# Nanobody side chains at the surface of a nucleoside phosphorylase

The target is pyrimidine/purine nucleoside phosphorylase from Aliivibrio fischeri.

Target sequence: MLTVNSYFEDKVKSIGFEQNSNAISVGVMLPGNYTFGTAAAEKMSVITGALTIKRSTDADWVTFSSGEDFSVEGNSSFEVKVEIETAYLCEYL

Starting nanobody, numbered sequentially along the chain: QLQLVESGGGLVQAGGSMRLSCAASRNIGDYFVGWHRQAPGKQRELVAKILFGAANYADSVKGRFTISRDNTKNTVYLQMNSLKVEDTAVYYCAAIRLYDTPTYWGQGTQVTVSS

In silico complex, binder last:
Amino acid sequence: MLTVNSYFEDKVKSIGFEQNSNAISVGVMLPGNYTFGTAAAEKMSVITGALTIKRSTDADWVTFSSGEDFSVEGNSSFEVKVEIETAYLCEYL
Amino acid sequence: QLQLVESGGGLVQAGGSMRLSCAASRNIGDYFVGWHRQAPGKQRELVAKILFGAANYADSVKGRFTISRDNTKNTVYLQMNSLKVEDTAVYYCAAIRLYDTPTYWGQGTQVTVSS
């Protein structure tokens, strides 16, 4: 089953699905600034575009571009700056 | 703003089966939903969780319990088979929407397994 998700007044949209008992989503973020709260730990992979993020443990902002990934702890949050339309994959752990 | 109501609990003999239901007041397809339990004198513990159809279980219930969801009824189920006395607890449904979330809790339903 595919689950269509929309966040931040349609500026972020994703499709959630199960693959081999893993929860996964693929989505797109429009330019903007967002704060994401995490329930589960996540591995985020940038497909095209870039995400400039700051996690609670980060000293400064870090930019991840196409082909790069980063992890965020569960029960936490991270801030995201998006300058161009960016596609990503999220794996929930 | 999201309301969760558990039902289906009660008294059952060891080796028996029971199904719990968690009815949500609106669509929860994009929610991480879990069943937790709290036995007398114990901390509340996660038993099973589901996101998008991907289910995970605590080791103590793996193979005996099954979590599932019916998005057309906004309901999440916990099927409990081969029940043991140690499964006796109040069972709570919890839901958290990804990215933008407080956690919502139901009021709980009592499950009592007698030998």
């Amino acid at each position: 089953m595919l689950t269509v998700n929309s966040y931040f007044e349609d500026k972020v949209k994703s499709i959630g699905f199960e693959q081999n008992s893993n929860a996964i989503s693929v989505g797109v973020m429009l330019p903007g600034n967002y704060t994401f709260g995490t329930a589960a730990a996540e591995k985020m992979s940038v497909i095209t575009g870039a995400l400039t993020i700051k996690r609670s443990t980060d000293a400064d902002w870090v930019t991840f571009s196409s082909g790069e990934d980063f992890s965020v702890e569960g029960n936490s949050s991270f801030e995201v700056k998006v300058e161009i339309e960016t596609a990503y994959l999220c794996e929930y752990l | 703003q999201l309301q969760l109501v558990e039902s289906g609990g009660g008294l059952v003999q060891a080796g028996g089966s029971m199904r719990l239901s968690c009815a949500a007041s609106r669509n929860i397809g994009d929610y991480f939903v879990g069943w937790h339990r709290q036995a007398p004198g114990k901390q509340r513990e996660l038993v099973a969780k589901i996101l998008f159809g991907a289910a995970n279980y605590a080791d103590s219930v793996k193979g005996r319990f099954t979590i599932s969801r019916d998005n057309t009824k906004n309901t999440v189920y916990l099927q409990m088979n081969s029940l043991k006395v140690e499964d006796t607890a109040v069972y709570y449904c919890a839901a958290i929407r990804l990215y933008d979330t407080p956690t919502y809790w139901g009021q709980g339903t009592q499950v009592t397994v007698s030998s």

None of these binders has been made or tested; all structures and outcomes are computed predictions.

## CDR2 and the neighboring loops

How does the K49M/F52T variant bind the target compared with the starting design?

Result: It is predicted to bind more weakly. In the starting CDR2, Phe52 rests against target Thr3, Gly16, Phe17 and Tyr92, while Lys49 only grazes target Leu93. Threonine probably cannot cover the same surface as the ring, but the variant has no reliable pose and neither change is isolated.

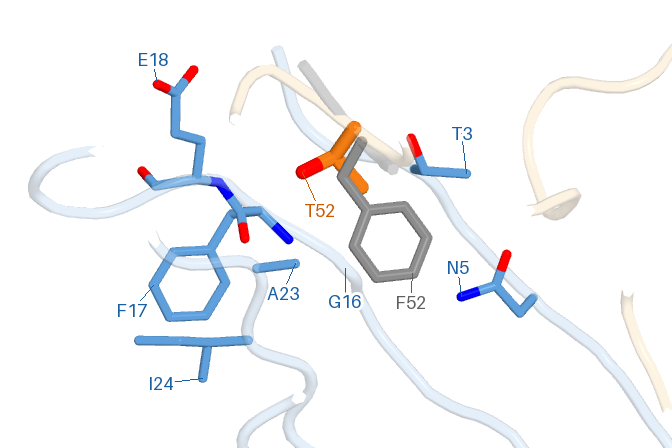
F52T laid onto the earlier pose, with the old side chain gray, the new one orange and target residues, including Thr3, Gly16 and Phe17, blue. Throughout, dashed lines are the polar contacts of just the one model drawn; the discussion ignores those that don't recur across predictions.

Does the N56R/D100S variant represent an improvement in binding?

Result: Yes, a predicted improvement. Neither original residue has a steady target contact. The longer Arg56 in CDR2 hydrogen-bonds to target Asn22 and the backbone of Ser21, while Ser100 in CDR3 just brushes target Gly37. The new bonds may explain the gain, though either change could contribute. Both are carried forward.

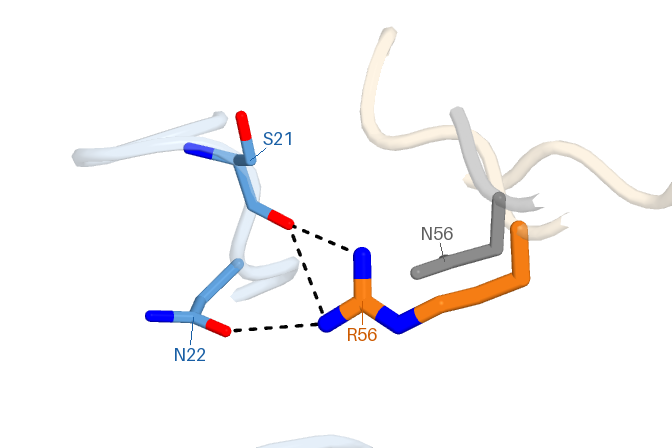
N56R beside target Ser21 and Asn22.

Does F52Y/R56N reduce binding to the target?

Result: Yes, it reduces predicted binding. The variant gives up the hydrogen-bonding arginine and adds a hydroxyl to binder ring 52, whose target neighbors include Phe17, Ala23 and Ile24. Either could be costly, and no dependable pose is available to distinguish them.

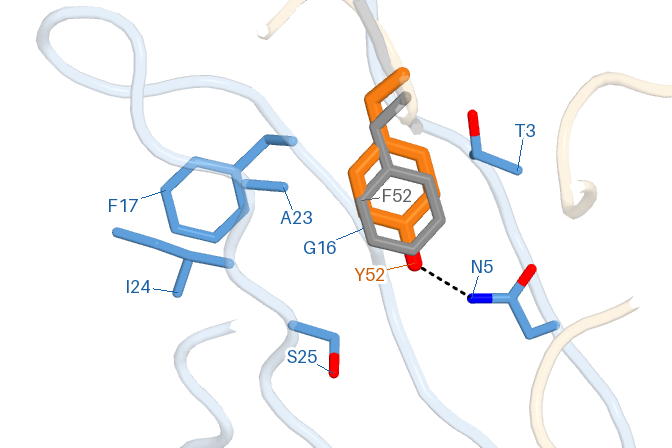
F52Y near target Gly16, Phe17, Ala23 and Ile24.

Does the D30P/F52L variant outperform the best design so far at binding?

Result: No, it is predicted to underperform by a wide margin. Proline replaces the CDR1 aspartate lying against target Asn5 and may constrain the loop. Leucine keeps binder position 52 hydrophobic but lacks a flat face to lay over target Gly16 and Phe17. Where the new residues settle is uncertain.

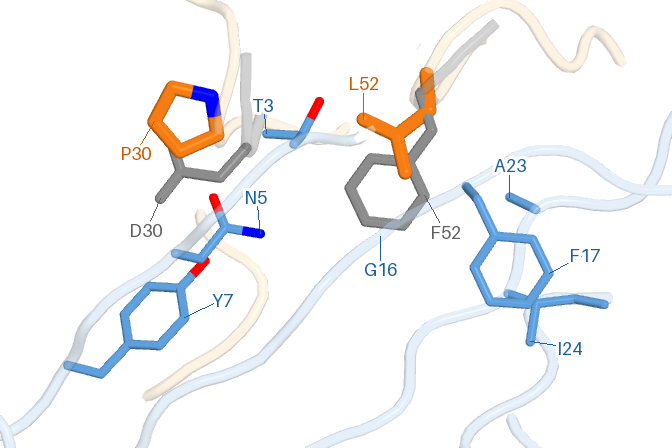
D30P/F52L with target Asn5, Tyr7, Gly16 and Phe17.

Relative to the best design so far, is the F52K variant a tighter or a looser binder?

Result: Much looser, by prediction. This single change shows the importance of binder Phe52. Although the variant cannot be placed reliably, a flexible, charged lysine seems ill suited to the largely nonpolar target patch around Gly16, Phe17 and Ala23.

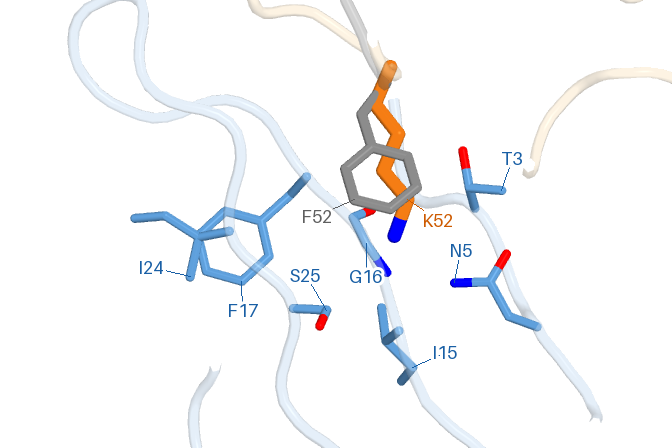
F52K laid onto the earlier pose, near target Gly16, Phe17 and Ile24.

How does the L51A/A54R variant bind compared with the best design so far?

Result: It is expected to bind far more weakly. In CDR2, Leu51 contacts target Ala23 and Tyr92, and Ala54 sits against target Asn22 and Ala23. Shortening the leucine may leave a gap, while arginine may crowd the alanine's site. No trustworthy pose confirms either idea.

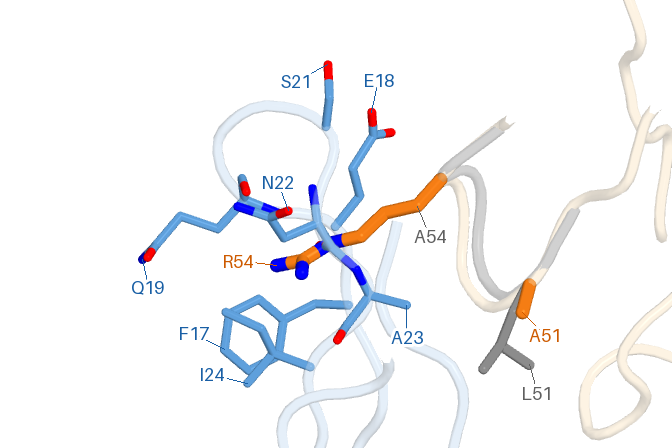
L51A/A54R laid onto the earlier pose, near target Glu18, Asn22 and Ala23.

## CDR3 alongside CDR1 and CDR2

Is the A54V/Y99H variant an improvement in binding?

Result: No, a predicted regression. Tyr99 in CDR3 nestles against target Tyr7 and Phe36, hydrogen-bonds to target Glu42 and Tyr92, and pairs its backbone with that of target Gly37. Histidine probably lacks the reach to do all this, and the branched valine may fit poorly at binder position 54. The new contacts are unresolved.

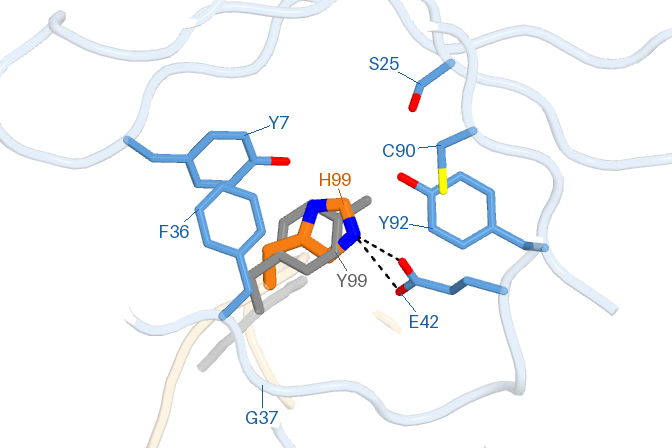
Y99H among target Tyr7, Phe36, Glu42 and Tyr92.

Does D30I/Y99I reduce binding?

Result: Yes, computed binding falls sharply. Isoleucine offers neither the ring nor the hydroxyl of binder Tyr99, and at binder position 30 it replaces a polar neighbor of target Asn5. Hydrophobicity alone appears insufficient at one or both sites, though no clear pose emerges.

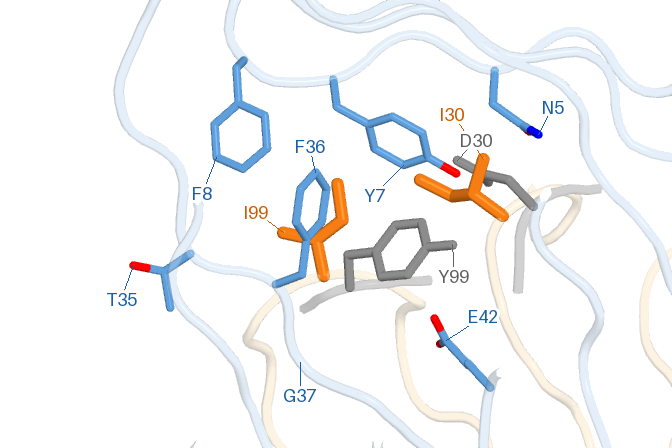
D30I/Y99I with target Asn5, Tyr7, Phe36 and Glu42.

Does the F52S/S100R variant outperform the best design so far?

Result: No, its predicted binding is far weaker. A small, polar serine is unlikely to replace binder Phe52 against target Gly16 and Phe17. Arginine also adds bulk and charge where binder Ser100 only skims target Gly37, but with the pose undetermined, its share is unknown.

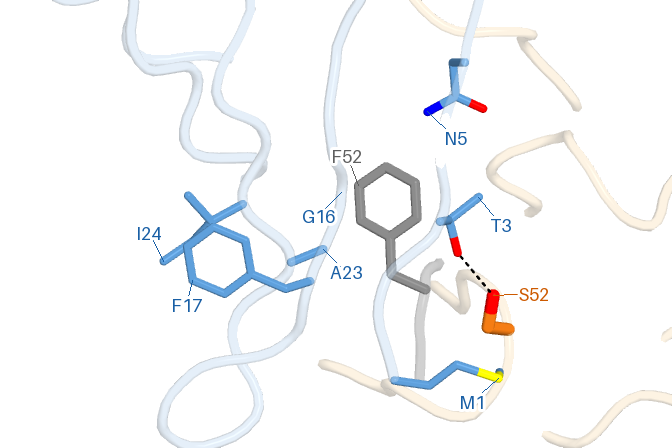
F52S near target Thr3, Gly16, Phe17 and Ala23.

Is the L98F/Y99F variant tighter or looser than the best design so far?

Result: Far looser in the prediction. Binder Leu98 fits against target Tyr7 and Tyr92, where a rigid ring may be awkward. Phe99 lacks the hydroxyl that lets the binder's tyrosine form side-chain hydrogen bonds. Both explanations are tentative, since the variant has no settled placement.

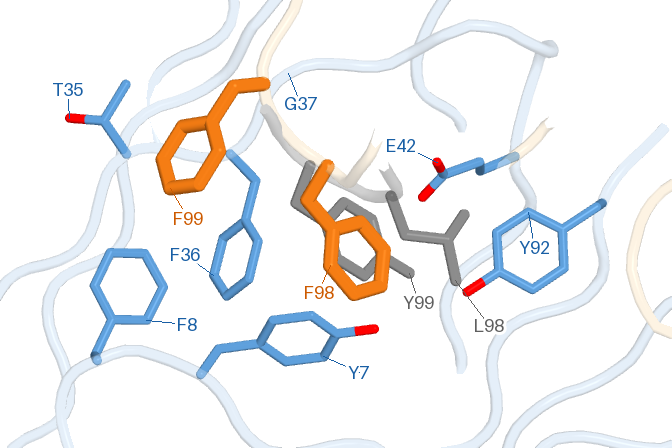
L98F/Y99F among target Tyr7, Phe36, Glu42 and Tyr92.

How does the A54S/Y99F variant bind compared with the best design so far?

Result: It is modelled as binding more weakly. The binder again loses the Tyr99 hydroxyl, and position 54, beside target Asn22 and Ala23, becomes polar. The pose is again uncertain, but the milder loss suggests that A54S is easier to accommodate than L98F.

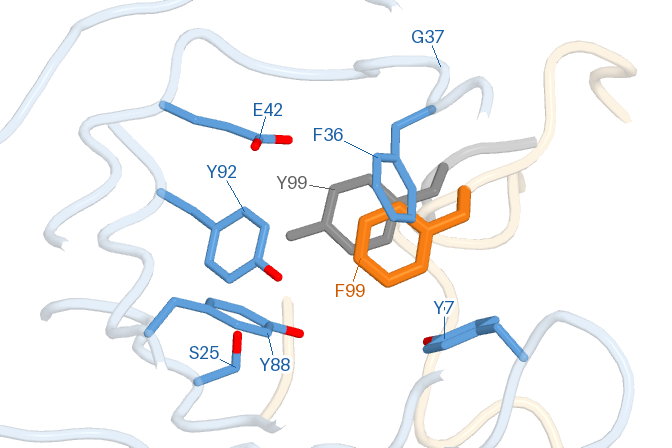
Y99F near target Phe36, Glu42, Tyr88 and Tyr92.

Does the G29N/P102T variant represent an improvement in binding?

Result: Yes, a large predicted improvement. Local contacts do not explain it: Asn29 in CDR1 grazes target Thr3 just as glycine does, and CDR3 position 102 has no steady contact before or after. Elsewhere, binder Asp30 gains a hydrogen bond to target Tyr7, and binder Tyr99 gains one to target Tyr88. Phe52 loses its packing against target Ile24 and Tyr92, as does Tyr99 against target Glu42. Replacing glycine and proline may reshape the loops. Both changes are carried forward.

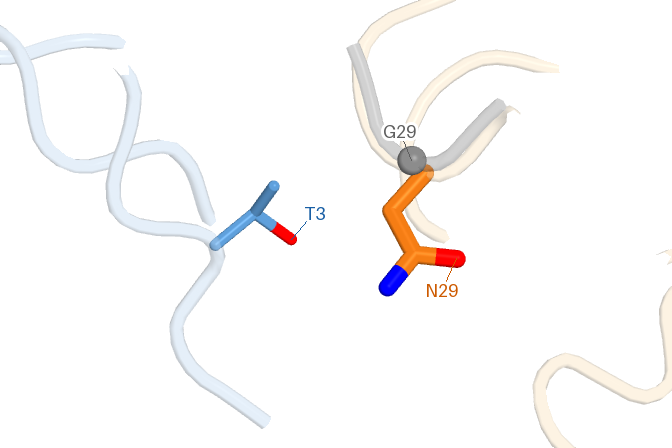
G29N beside target Thr3.

## CDR3 positions 97 to 99

Does R97L/L98A reduce binding?

Result: Yes, it greatly reduces predicted binding. Binder Arg97 hydrogen-bonds to the backbone of target Ser6 and leans on Tyr7, whereas Leu97 scarcely reaches target Ala39. Binder Ala98 keeps contact with target Tyr92 and gains a backbone hydrogen bond with Ala39, but also lets go of Tyr7. These losses, with that of the bond from Tyr99 to target Tyr88, apparently outweigh the gains.

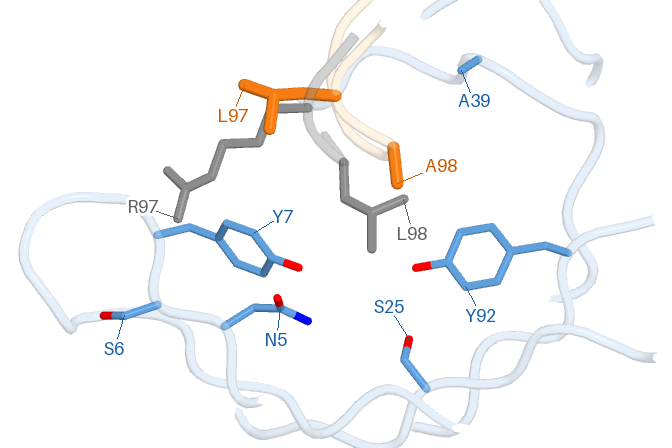
R97L/L98A with target Ser6, Tyr7, Ala39 and Tyr92.

Does the L98F/Y99H variant outperform the best design so far?

Result: No, it is predicted to fall far short. Binder Phe98 keeps leucine's partners, and His99 still meets target Tyr7, Phe36 and Gly37, but the hydrogen bond to target Tyr88 disappears. Binder Asp30 also loses target Asn5 and Tyr7, suggesting a disturbance that spreads beyond CDR3.

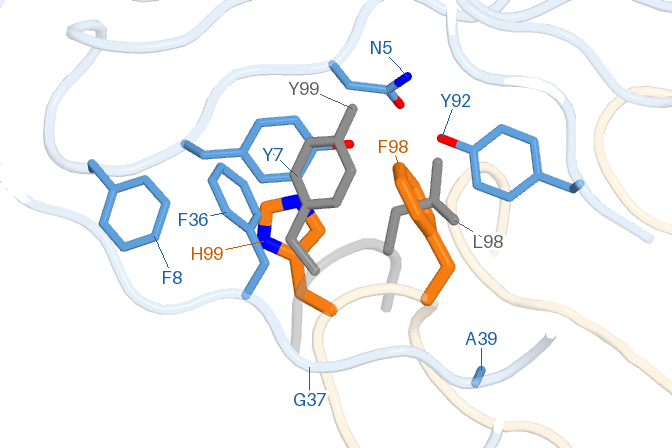
L98F/Y99H among target Tyr7, Phe36, Gly37 and Tyr92.

Is the L51F/Y99W variant tighter or looser than the best design so far?

Result: Looser, as modelled. Phe51 in CDR2 retains target Ala23 and Tyr92. Binder Trp99 adds packing against target Val12 and Tyr88, and hydrogen-bonds to target Glu42 in place of Tyr88. Broader contact does not help here, perhaps because one or both larger rings fit less comfortably.

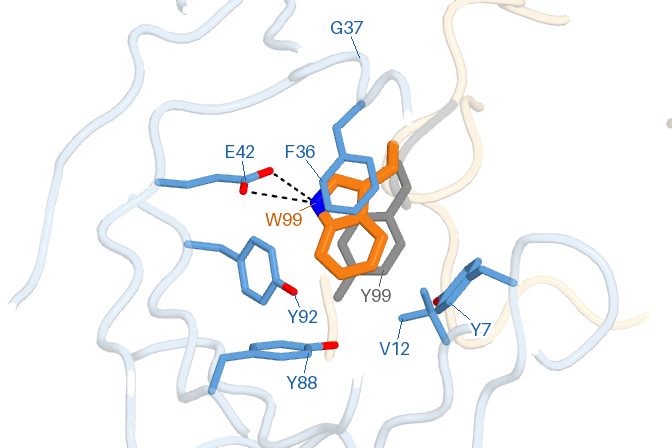
Y99W among target Tyr7, Val12, Glu42 and Tyr88.

## Aromatic sites across the loops

How does the F52R variant bind compared with the best design so far?

Result: It is predicted to bind far more weakly. The CDR2 ring that covers target Thr3, Gly16, Phe17 and Ala23 is gone, and no convincing pose remains. As with lysine, the likely lesson is that a long, charged side chain cannot substitute on this patch.

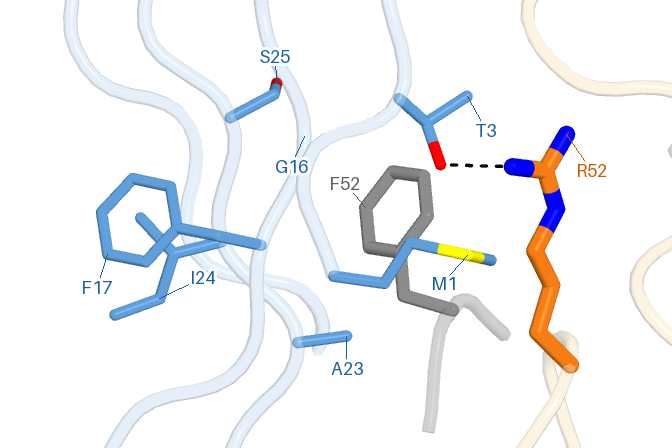
F52R near target Thr3, Gly16, Phe17 and Ala23.

Is the F32W variant an improvement in binding?

Result: Yes, a computed improvement. Trp32 in CDR1 meets the same target residues as phenylalanine: Ala39, Ala40 and Tyr92. Its larger ring probably covers the two small alanines and the tyrosine more fully. Although binder Phe52 loses its packing against target Thr3, the change is carried forward.

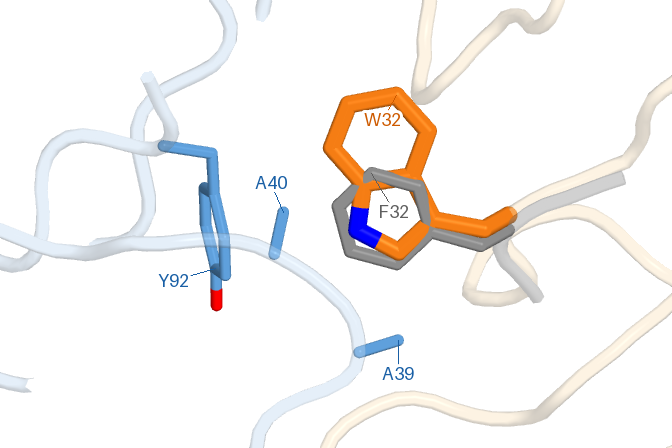
F32W beside target Ala39, Ala40 and Tyr92.

Does W32I reduce binding?

Result: Yes, it lowers predicted binding. Binder Ile32 keeps target Ala39 but loses Ala40 and Tyr92, and new contacts elsewhere do not compensate. This supports the idea that the site rewards a broad aromatic surface.

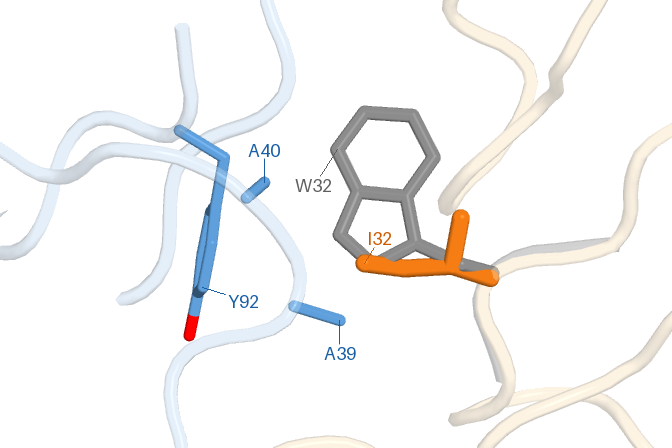
W32I beside target Ala39, Ala40 and Tyr92.

Does the K49L/Y99S variant outperform the best design so far?

Result: No, it is expected to bind much more weakly. Binder Ser99 still touches target Tyr7, Phe8 and Phe36 but loses the hydrogen bonds to Gly37 and Tyr88. In CDR2, Leu49 gives up a faint contact with target Ala40, and binder Asp30 loses its bond to target Tyr7. The missing tyrosine is a plausible cause, though it is not isolated.

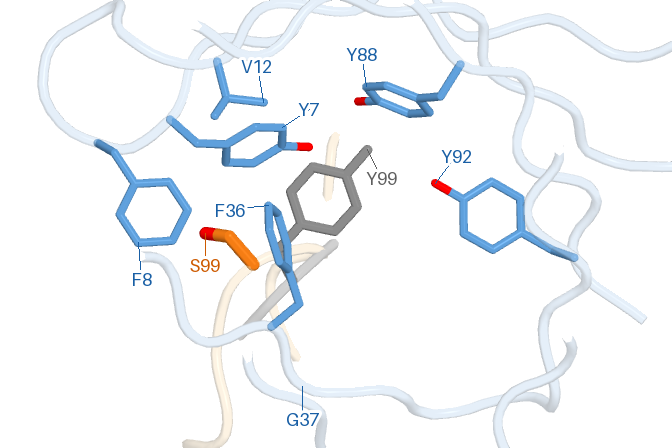
Y99S among target Tyr7, Phe36, Gly37 and Tyr88.

## The whole interface

The best design overall carries G29N/F32W/N56R/D100S/P102T and is predicted to bind far better than the start, with a confidently modelled interface.

Final sequence: QLQLVESGGGLVQAGGSMRLSCAASRNINDYWVGWHRQAPGKQRELVAKILFGAARYADSVKGRFTISRDNTKNTVYLQMNSLKVEDTAVYYCAAIRLYSTTTYWGQGTQVTVSS

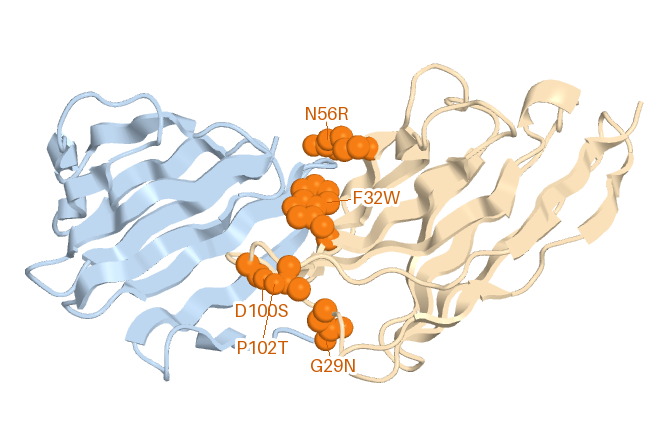
The final complex, with the target pale blue, the binder pale orange and side chains that differ from the start as orange spheres.

The predictions favor three aromatic residues on the binder. Trp32 covers target Ala39, Ala40 and Tyr92, and Phe52 lies on target Gly16, Phe17 and Ala23. Tyr99 sits against target Tyr7, Phe8 and Phe36 while hydrogen-bonding to Gly37 and Tyr88. Single changes support the choices at 32 and 52, whereas the case for Tyr99 rests on paired changes, all unfavorable.

Around these rings, the favored binder keeps leucines at 51 and 98, a small alanine at 54, and Ile96 against target Ala39. Its Asp30, Arg56 and Arg97 supply hydrogen bonds, with both arginines reaching the target backbone. Ser100 is favored together with Arg56, and Asn29 with Thr102, a pair that makes almost no direct contact.

The predictions argue most directly against positive charge at binder position 52 and a smaller aliphatic residue at 32. Less directly, they discourage other replacements for Phe52 or Tyr99, resizing the residues at 51, 54 or 98, and giving up the hydrogen-bonding arginines.